# Binder notebook: a two-helix minibinder against a phage integrase SAM-like domain

The target is the phage integrase SAM-like domain-containing protein from Bacteroidales.

Target sequence: MDLTIYMKTVISKLERDRKRPAAHTYRYALKSFMDFSGGEAVPIEVDEVFTPGRLKEYEEWMKGYGKSLNTISTYLRTLKAVYNRLVAEKVLSYEAKLIDNVYT

Starting binder: GKPDEDLSPEERQERMERALALAYRLFEAQRPARVAEVRAAEKDPKKQKAAINRAELRLEEKVLDVARAIVRQ

Backbone model:
Amino acid sequence: MDLTIYMKTVISKLERDRKRPAAHTYRYALKSFMDFSGGEAVPIEVDEVFTPGRLKEYEEWMKGYGKSLNTISTYLRTLKAVYNRLVAEKVLSYEAKLIDNVYT
Amino acid sequence: GKPDEDLSPEERQERMERALALAYRLFEAQRPARVAEVRAAEKDPKKQKAAINRAELRLEEKVLDVARAIVRQ
């Protein structure tokens, strides 16, 4: 399953539910992650994103670009919410250490 | 308002959500000018699209910082 396609589905649902600030945050978290992954045309498999190693790389990448802790925390929290949705939909299996480590 | 350390987790979340909703208006107000600047400076369609995306990401970072500043009032 492709992360970009899935997140666009979530963004569309948030917009239908009139949750525009949340949809906006998800949109820009996705744009940030696409930049990290090499751009818009790069496929991003959800089981490759949601690993402790990959999320740590993303966190360090944002720190290397001088992004504030507030921005980094917001984008990692957004990705955690996506992971929780994928687990609820049984696309991914729950991994406790992944959830606990997303904010470090 | 209450000092941050006295707020429940639910109260902190609600303050942040209100602050984000207000800061989102800044994004909407400023995006047209930021996009216009990019379109004036970059004429190649592929490079222009990428530059617009990066300008929007930089604007969003300011929006998040504004939201945090509002919460601290």

Every structure and every effect on binding below was computed with a structure prediction model, by comparing how it scores the interfaces; nothing was measured.

## Trial 1: Glu56Arg/Glu60Gln

Both mutations fall on the binder's helix 2. In the starting design, the first incumbent, Glu56 lies against target Tyr28 and forms a salt bridge with target Lys31. Glu60 hydrogen-bonds to target His24 and packs against His24 and Tyr28.

Glu56Arg/Glu60Gln seems to diminish predicted affinity, so the starting design remains the incumbent. The model finds no reliable placement for the pair, so there are no new contacts to read. One plausible factor is charge: Arg56 would bring a positive group towards Lys31, where a negative one had been. The share of Glu60Gln cannot be separated.

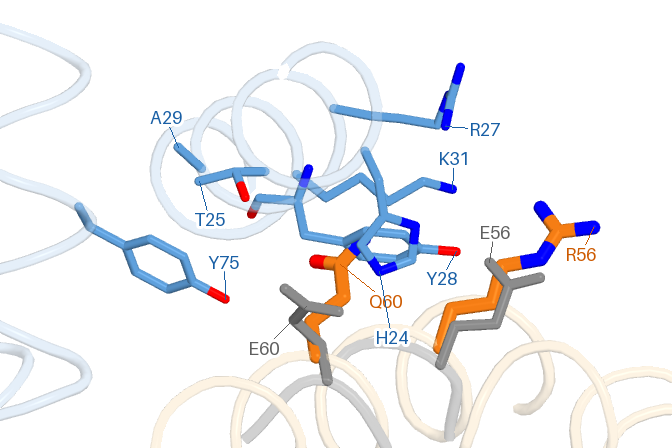
Glu60Gln and Glu56Arg laid onto the earlier design's pose, with the old side chains in gray, the new ones in orange and target residues including His24, Tyr28 and Lys31 in blue. Each close-up shows one of several predicted models, with close polar atoms joined by dashes; the discussion ignores those that don't recur across predictions.

## Trial 2: Phe27Ile/Leu64Val

Phe27, on helix 1, packs against target His24 and Tyr28. Leu64, on helix 2, rests on target Thr71, Thr74 and Tyr75, while its backbone hydrogen-bonds to target Asn70. Both mutations keep a greasy side chain but make it smaller.

log: mut=Phe27Ile/Leu64Val vs ref=the incumbent -> predicted worse. The starting design stays. Again the interface is not modelled with confidence. Ile27 lacks the aromatic ring that Phe27 sets against His24 and Tyr28, which may contribute, but the trial does not isolate either mutation.

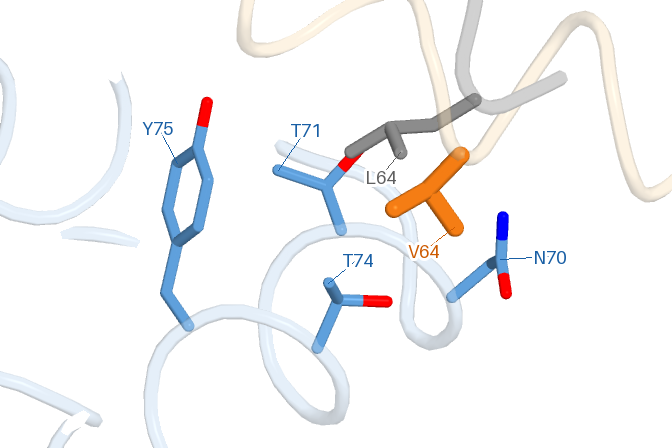
Leu64Val laid onto the earlier design's pose, near target Asn70, Thr71, Thr74 and Tyr75.

## Trial 3: Leu57Phe/Glu60Leu

Two neighbours on helix 2 change. Leu57 packs against target Tyr28, Lys31 and Ser32. Glu60 holds its hydrogen bond to target His24 and its packing on His24 and Tyr28. The mutations enlarge one greasy residue and replace a charged one with another greasy one.

The Leu57Phe/Glu60Leu variant of the binder loses affinity, by prediction, and is set aside. No trustworthy pose comes with it. Leu60 cannot make a side-chain hydrogen bond to His24, a likely cost, though the bulkier Phe57 may matter as well.

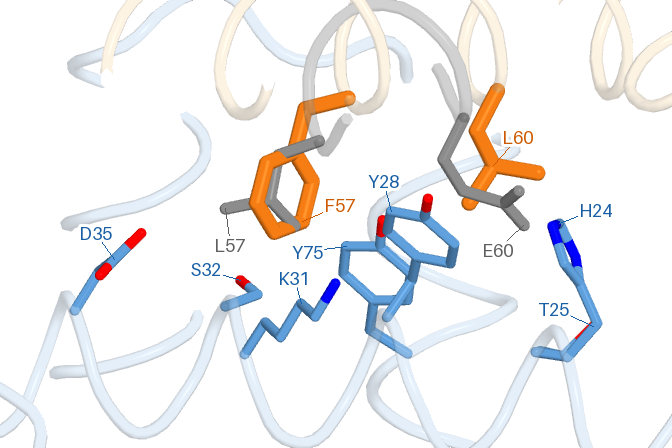
Leu57Phe and Glu60Leu beside target residues including His24, Tyr28, Lys31 and Ser32.

## Trial 4: Leu64Val/Arg68His

Leu64 returns as a site of mutation, now with Arg68, one turn further along helix 2. Leu64 has the contacts described in trial 2; Arg68 packs on target Asn70.

Entry type: variant. Change: Leu64Val/Arg68His. Verdict: predicted to be strongly stabilizing for binding. Both mutations are carried forward, and this variant becomes the incumbent. Val64 now packs on Asn70 and Thr74. The His68 side chain hydrogen-bonds to Asn70, including its backbone, and to Thr74. On helix 1, Leu20 gains contact with Thr74, while Ala21 and Tyr24 reach target Pro21. A likely reason is that a compact polar ring suits this polar patch, but the gain belongs to the pair. It also shows that Val64 can be accommodated when His68 accompanies it.

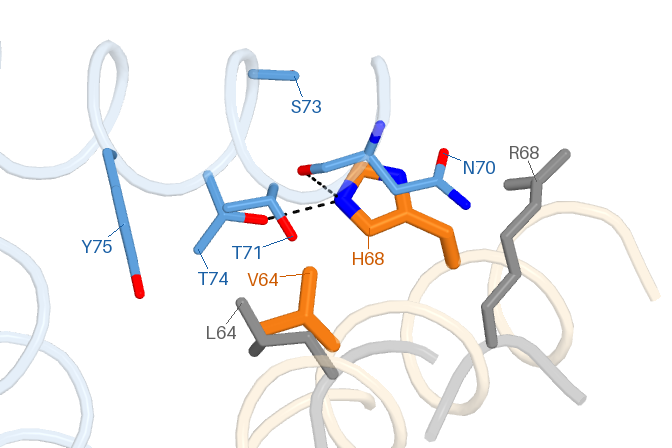
Leu64Val and Arg68His at target Asn70, Thr71, Thr74 and Tyr75.

## Trial 5: Tyr24Ser/Glu60His

In the incumbent, Tyr24 on helix 1 packs against target Arg20, Pro21 and His24. Glu60 on helix 2 hydrogen-bonds to His24 and lies on Tyr28. The mutations shrink the first residue and give the second an aromatic, polar ring.

Tyr24Ser/Glu60His yields a binder that, compared to the incumbent, is predicted to grip the target less firmly. It is not kept. Ser24 only grazes His24. His60 does well locally, packing on His24, Thr25, Tyr28 and Tyr75 and hydrogen-bonding to Tyr75, but His68 loses its hydrogen bonds to Asn70. The small Ser24 probably gives up too much surface for the new contacts at 60 to repay.

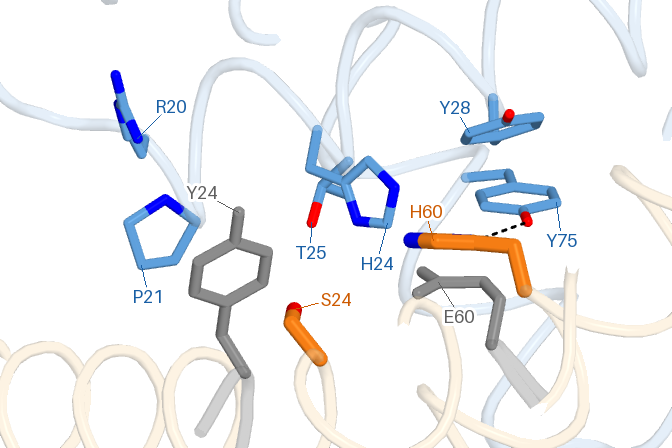
Glu60His and Tyr24Ser near target Arg20, Pro21, His24, Tyr28 and Tyr75.

## Trial 6: Tyr24Asp/Glu28Gln

Tyr24 is tested again, with the same three target neighbours as before. Glu28, one turn along helix 1, has no lasting contact with the target in the incumbent. Here Tyr24 becomes a short acidic residue and Glu28 loses its charge.

Effect on affinity, Tyr24Asp/Glu28Gln: expected to be strongly detrimental. The incumbent is unchanged. The whole pose shifts, Asp24 hardly meets His24, and Gln28 finds no steady partner. Leu20, Ala21 and Phe27 each lose a target contact. As with Ser24, the probable cause is the loss of the broad aromatic surface; having Arg20 nearby does not rescue the acidic replacement.

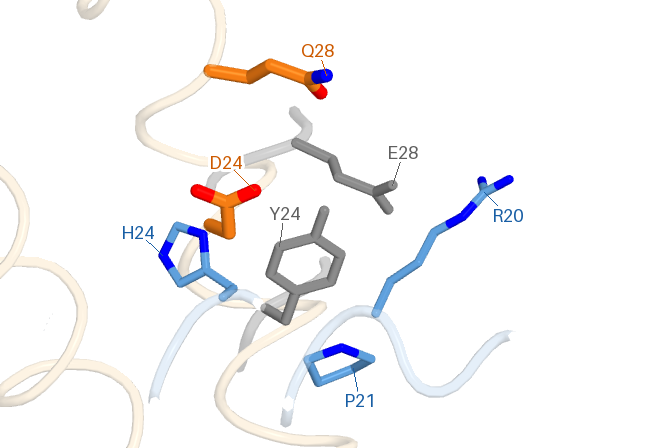
Tyr24Asp and Glu28Gln beside target Arg20, Pro21 and His24.

## Trial 7: Leu20Phe/Leu57Ala

Leu20, on helix 1, packs against target Thr74. Leu57, on helix 2, packs against target Tyr28. One mutation adds bulk and the other removes it.

Leu20Phe/Leu57Ala seems to diminish affinity, and the predicted loss is large. Neither mutation is retained. Phe20 still packs on Thr74, but Ala57 scarcely reaches Tyr28. Elsewhere, Val64 leaves Thr74 and His68 loses its hydrogen bond to the Asn70 backbone. The reduced greasy surface at 57 is a reasonable suspect, though the larger residue at 20 could also have disturbed the fit.

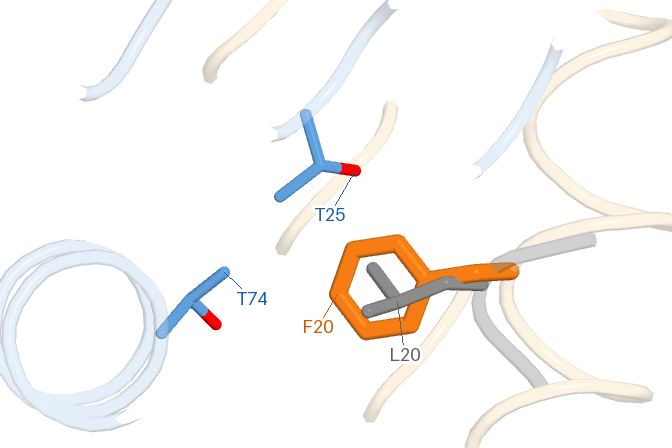
Leu20Phe near target Thr25 and Thr74.

## Trial 8: Leu20Met/Tyr24Lys

Both mutations are on helix 1. Leu20 packs on target Thr74, and Tyr24 covers target Arg20, Pro21 and His24. A flexible side chain replaces the first, a positively charged one the second.

log: mut=Leu20Met/Tyr24Lys vs ref=the incumbent -> predicted far worse. The incumbent holds. Met20 makes only glancing contact with His24 and Thr25, and Lys24 keeps His24 alone. New salt bridges appear elsewhere, from binder Arg54 to target Asp35 and from binder Glu56 to target Lys31, yet they do not offset the loss. Placing Lys24 near Arg20 probably adds like-charge repulsion.

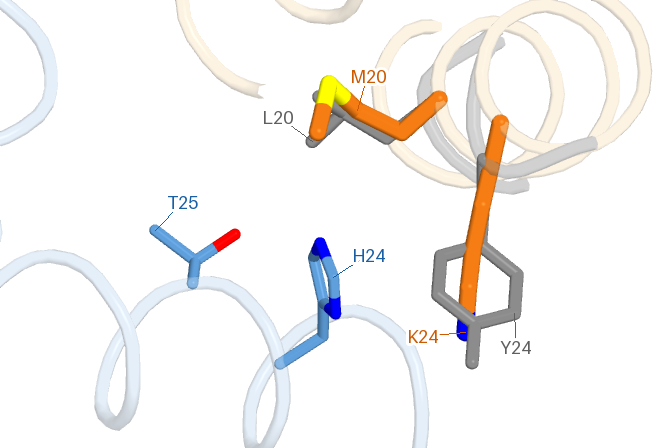
Tyr24Lys and Leu20Met near target His24 and Thr25, with the old binder laid onto the new pose.

## Trial 9: Phe27Asn/Glu61Asp

Phe27 on helix 1 packs against target His24. Glu61 on helix 2 forms a salt bridge with target Lys67. The mutations make the first residue small and polar, and shorten the second without changing its charge.

The Phe27Asn/Glu61Asp variant of the binder loses affinity heavily in the prediction, and is dropped. Asn27 has no steady target contact. Asp61 keeps the salt bridge to Lys67 and adds a hydrogen bond to Thr71, so its local contacts do not explain the result. The likelier source is position 27, where a polar side chain replaces an aromatic one.

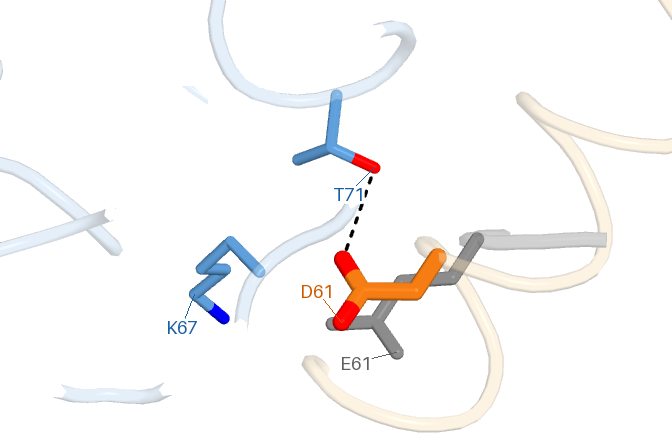
Glu61Asp at target Lys67 and Thr71.

## Trial 10: Glu56Tyr/His68Tyr

Two helix 2 positions take the same aromatic residue. Glu56 only brushes target Tyr28 in the incumbent. His68 packs on target Asn70 and hydrogen-bonds to Asn70 and Thr74.

Entry type: variant. Change: Glu56Tyr/His68Tyr. Verdict: predicted to be strongly destabilizing for binding. Neither mutation goes forward. With no dependable pose, the contacts cannot say why. Tyr56 gives up a negative charge in the neighbourhood of Lys31, which may count against it, but Tyr68 is not tested alone.

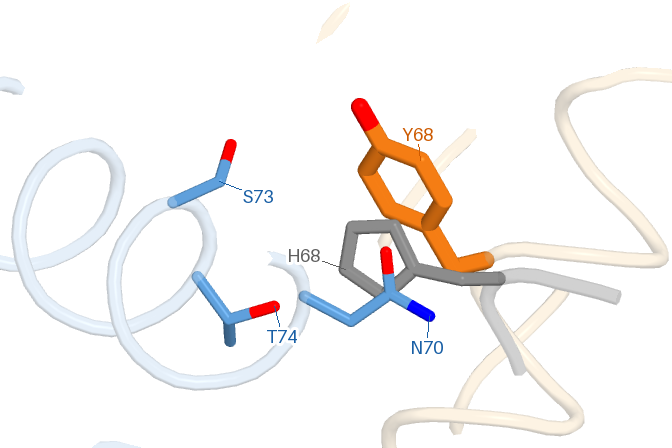
His68Tyr near target Asn70, Ser73 and Thr74.

## Trial 11: Glu60Tyr/His68Phe

Glu60 hydrogen-bonds to target His24 and packs on Tyr28. His68 has the Asn70 and Thr74 contacts just described. Both helix 2 residues become aromatic, and position 68 loses its hydrogen-bonding ability.

Glu60Tyr/His68Phe yields a binder that, compared to the incumbent, is predicted to grip the target more firmly. Both mutations are kept, on top of Val64, and this is the new incumbent. Tyr60 packs on His24, Tyr28 and Tyr75, while Phe68 still packs on Asn70. Met16 gains target Arg77, and Phe27 and Glu56 gain Tyr28. Tyr60 probably benefits from sitting among aromatic rings, though the pair shares the credit.

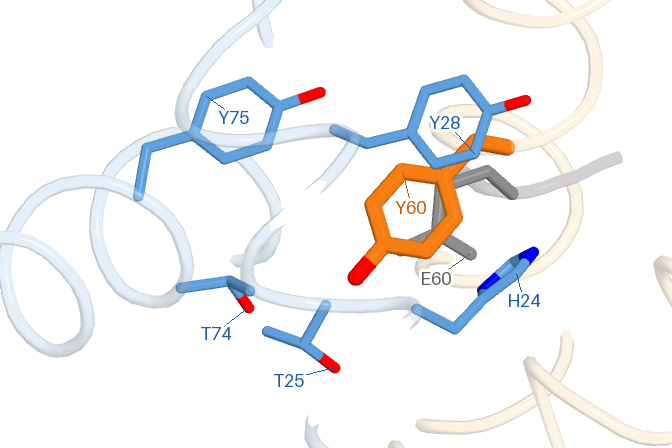
Glu60Tyr among target His24, Thr25, Tyr28, Thr74 and Tyr75.

## Trial 12: Met16Phe/Lys62Ile

Met16, near the start of helix 1's contact surface, packs against target Arg77. Lys62, on helix 2, has no steady contact with the target. The mutations put an aromatic ring at 16 and a greasy residue at 62.

Effect on affinity, Met16Phe/Lys62Ile: expected to be strongly detrimental. The incumbent stays. Phe16 slips from Arg77 to a marginal touch on Thr74, and Ile62 remains without a partner. Leu20 loses Thr74, and Tyr24 loses Arg20 and Pro21. The rigid ring may fit less well than flexible methionine, but Lys62Ile is not ruled out as a contributor.

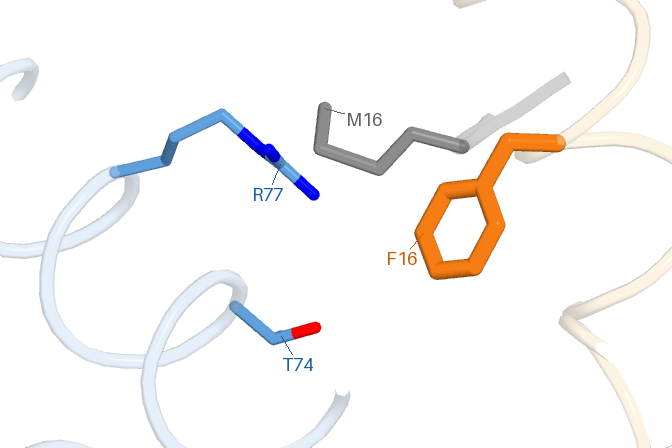
Met16Phe near target Thr74 and Arg77.

## Trial 13: Leu57Trp/Val64Met

Leu57 packs on target Tyr28, and Val64 on target Asn70. Both helix 2 residues are replaced by larger ones.

Leu57Trp/Val64Met seems to leave predicted affinity intact. With no clear advantage, the incumbent is retained and neither mutation is carried forward. Trp57 spreads over Tyr28, Lys31, Ser32 and Asp35 and hydrogen-bonds to Tyr75; Met64 packs on Asn70, Thr71 and Thr74. In exchange, Phe27 and Glu56 lose Tyr28, and Tyr60 loses Tyr75. New contacts and lost ones appear roughly to balance.

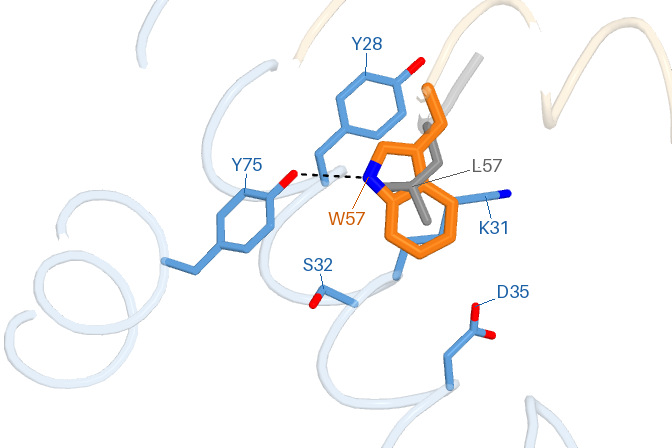
Leu57Trp at target Tyr28, Lys31, Ser32, Asp35 and Tyr75.

## Trial 14: Glu56Ile/Tyr60Val

Glu56 packs on target Tyr28, and Tyr60 on target His24, Tyr28 and Tyr75. Both helix 2 residues become branched, greasy ones.

log: mut=Glu56Ile/Tyr60Val vs ref=the incumbent -> predicted far worse. The incumbent survives. The variant's interface cannot be modelled reliably. Val60 lacks the aromatic ring that Tyr60 places among its three neighbours, a probable loss, while Ile56 removes a charge and may add to it.

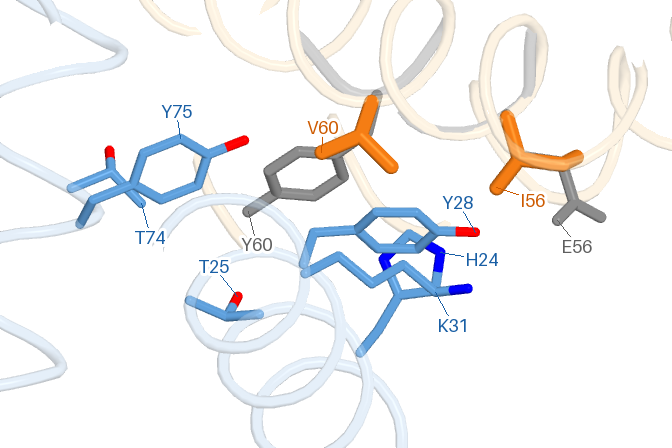
Tyr60Val and Glu56Ile laid onto the earlier design's pose, near target residues including His24, Tyr28, Lys31 and Tyr75.

## Trial 15: Phe27Pro/Val64His

Phe27 on helix 1 packs on target His24 and Tyr28; Val64 on helix 2 packs on target Asn70. Proline enters the first helix and a polar ring the second.

The Phe27Pro/Val64His variant of the binder loses much of its affinity, according to the prediction, and is discarded. No firm pose emerges. Proline commonly disrupts helices, so Pro27 probably harms the binder's own fold as well as removing an aromatic contact. The effect of His64 stays unresolved.

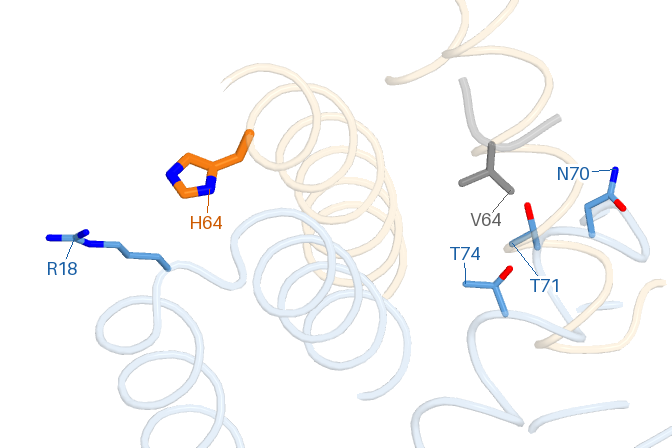
Val64His laid onto the earlier design's pose, near target Arg18, Asn70, Thr71 and Thr74.

## Trial 16: Ala21Glu/Glu61Val

Ala21 on helix 1 lightly touches target Pro21. Glu61 on helix 2 packs on target Lys67, Thr71 and Tyr75, with a salt bridge to Lys67 and a hydrogen bond to Tyr75. A charge is added at one position and removed at the other.

Entry type: variant. Change: Ala21Glu/Glu61Val. Verdict: predicted to be strongly destabilizing for binding. The incumbent is unchanged. Glu21 packs on Pro21, but Val61 barely meets Thr71 and Tyr75, and binder Arg72 loses its hydrogen bond to Asn70. Uncharged Val61 cannot form the salt bridge to Lys67, the likeliest cost.

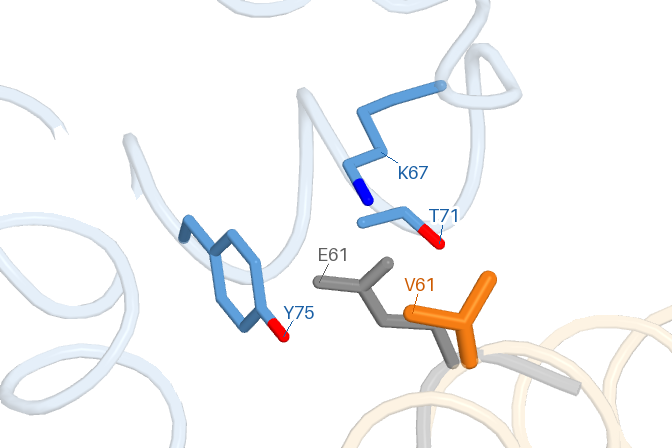
Glu61Val near target Lys67, Thr71 and Tyr75.

## Trial 17: Leu20Met/Glu61Tyr

Leu20 on helix 1 packs against target Thr74. Glu61 on helix 2 has the Lys67, Thr71 and Tyr75 contacts of the previous trial. Methionine and tyrosine take their places.

Leu20Met/Glu61Tyr yields a binder that, compared to the incumbent, is predicted to grip the target far less firmly. It is rejected without a confident pose. Tyr61, like Val61, lacks the negative charge that pairs with Lys67, which probably matters; Met20 may also contribute.

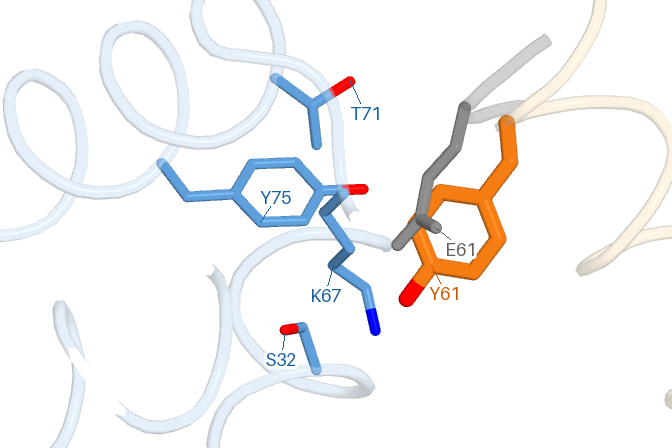
Glu61Tyr near target Ser32, Lys67, Thr71 and Tyr75.

## The best design

The incumbent from trial 11 is the overall best, predicted to be far better than the start. It carries Leu64Val, Glu60Tyr and Arg68Phe, the last reached by way of His68.

Best binder: GKPDEDLSPEERQERMERALALAYRLFEAQRPARVAEVRAAEKDPKKQKAAINRAELRLYEKVVDVAFAIVRQ

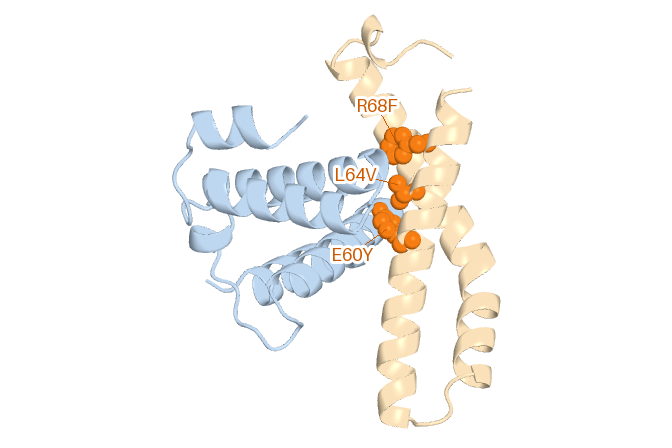
The whole complex, with the target in pale blue, the binder in pale orange and the side chains that differ from the start as orange spheres.

## What this target wants from a binder

The predictions favor two helices that together cover target His24, Tyr28, Asn70, Thr74 and Tyr75. On helix 1, they favor keeping the aromatic residues Tyr24 and Phe27: small or charged replacements at 24, and aliphatic, polar or proline replacements at 27, all sit in losing pairs. Leu20 and Met16 also look best left alone, with less certainty, because their replacements were never tested singly.

On helix 2, position 60 favors an aromatic ring, with Tyr60 in the best design; His60 made good contacts but came with the harmful-looking Ser24. Position 57 favors a large greasy side chain: Trp57 held level alongside Met64, while Ala57 and Phe57 appeared in weaker pairs. Position 61 favors a negative charge facing Lys67. Glu56 is also best kept, though its partner mutations blur that lesson.

Near Asn70, position 64 accepts Val, or Met beside Trp57, and position 68 works with His or Phe in the right company. What to avoid is shrinking the aromatic contacts, bringing positive charge towards Arg20 or Lys31, and trading away the acid opposite Lys67. New contacts alone are a poor guide: several losing variants gained some while loosening others.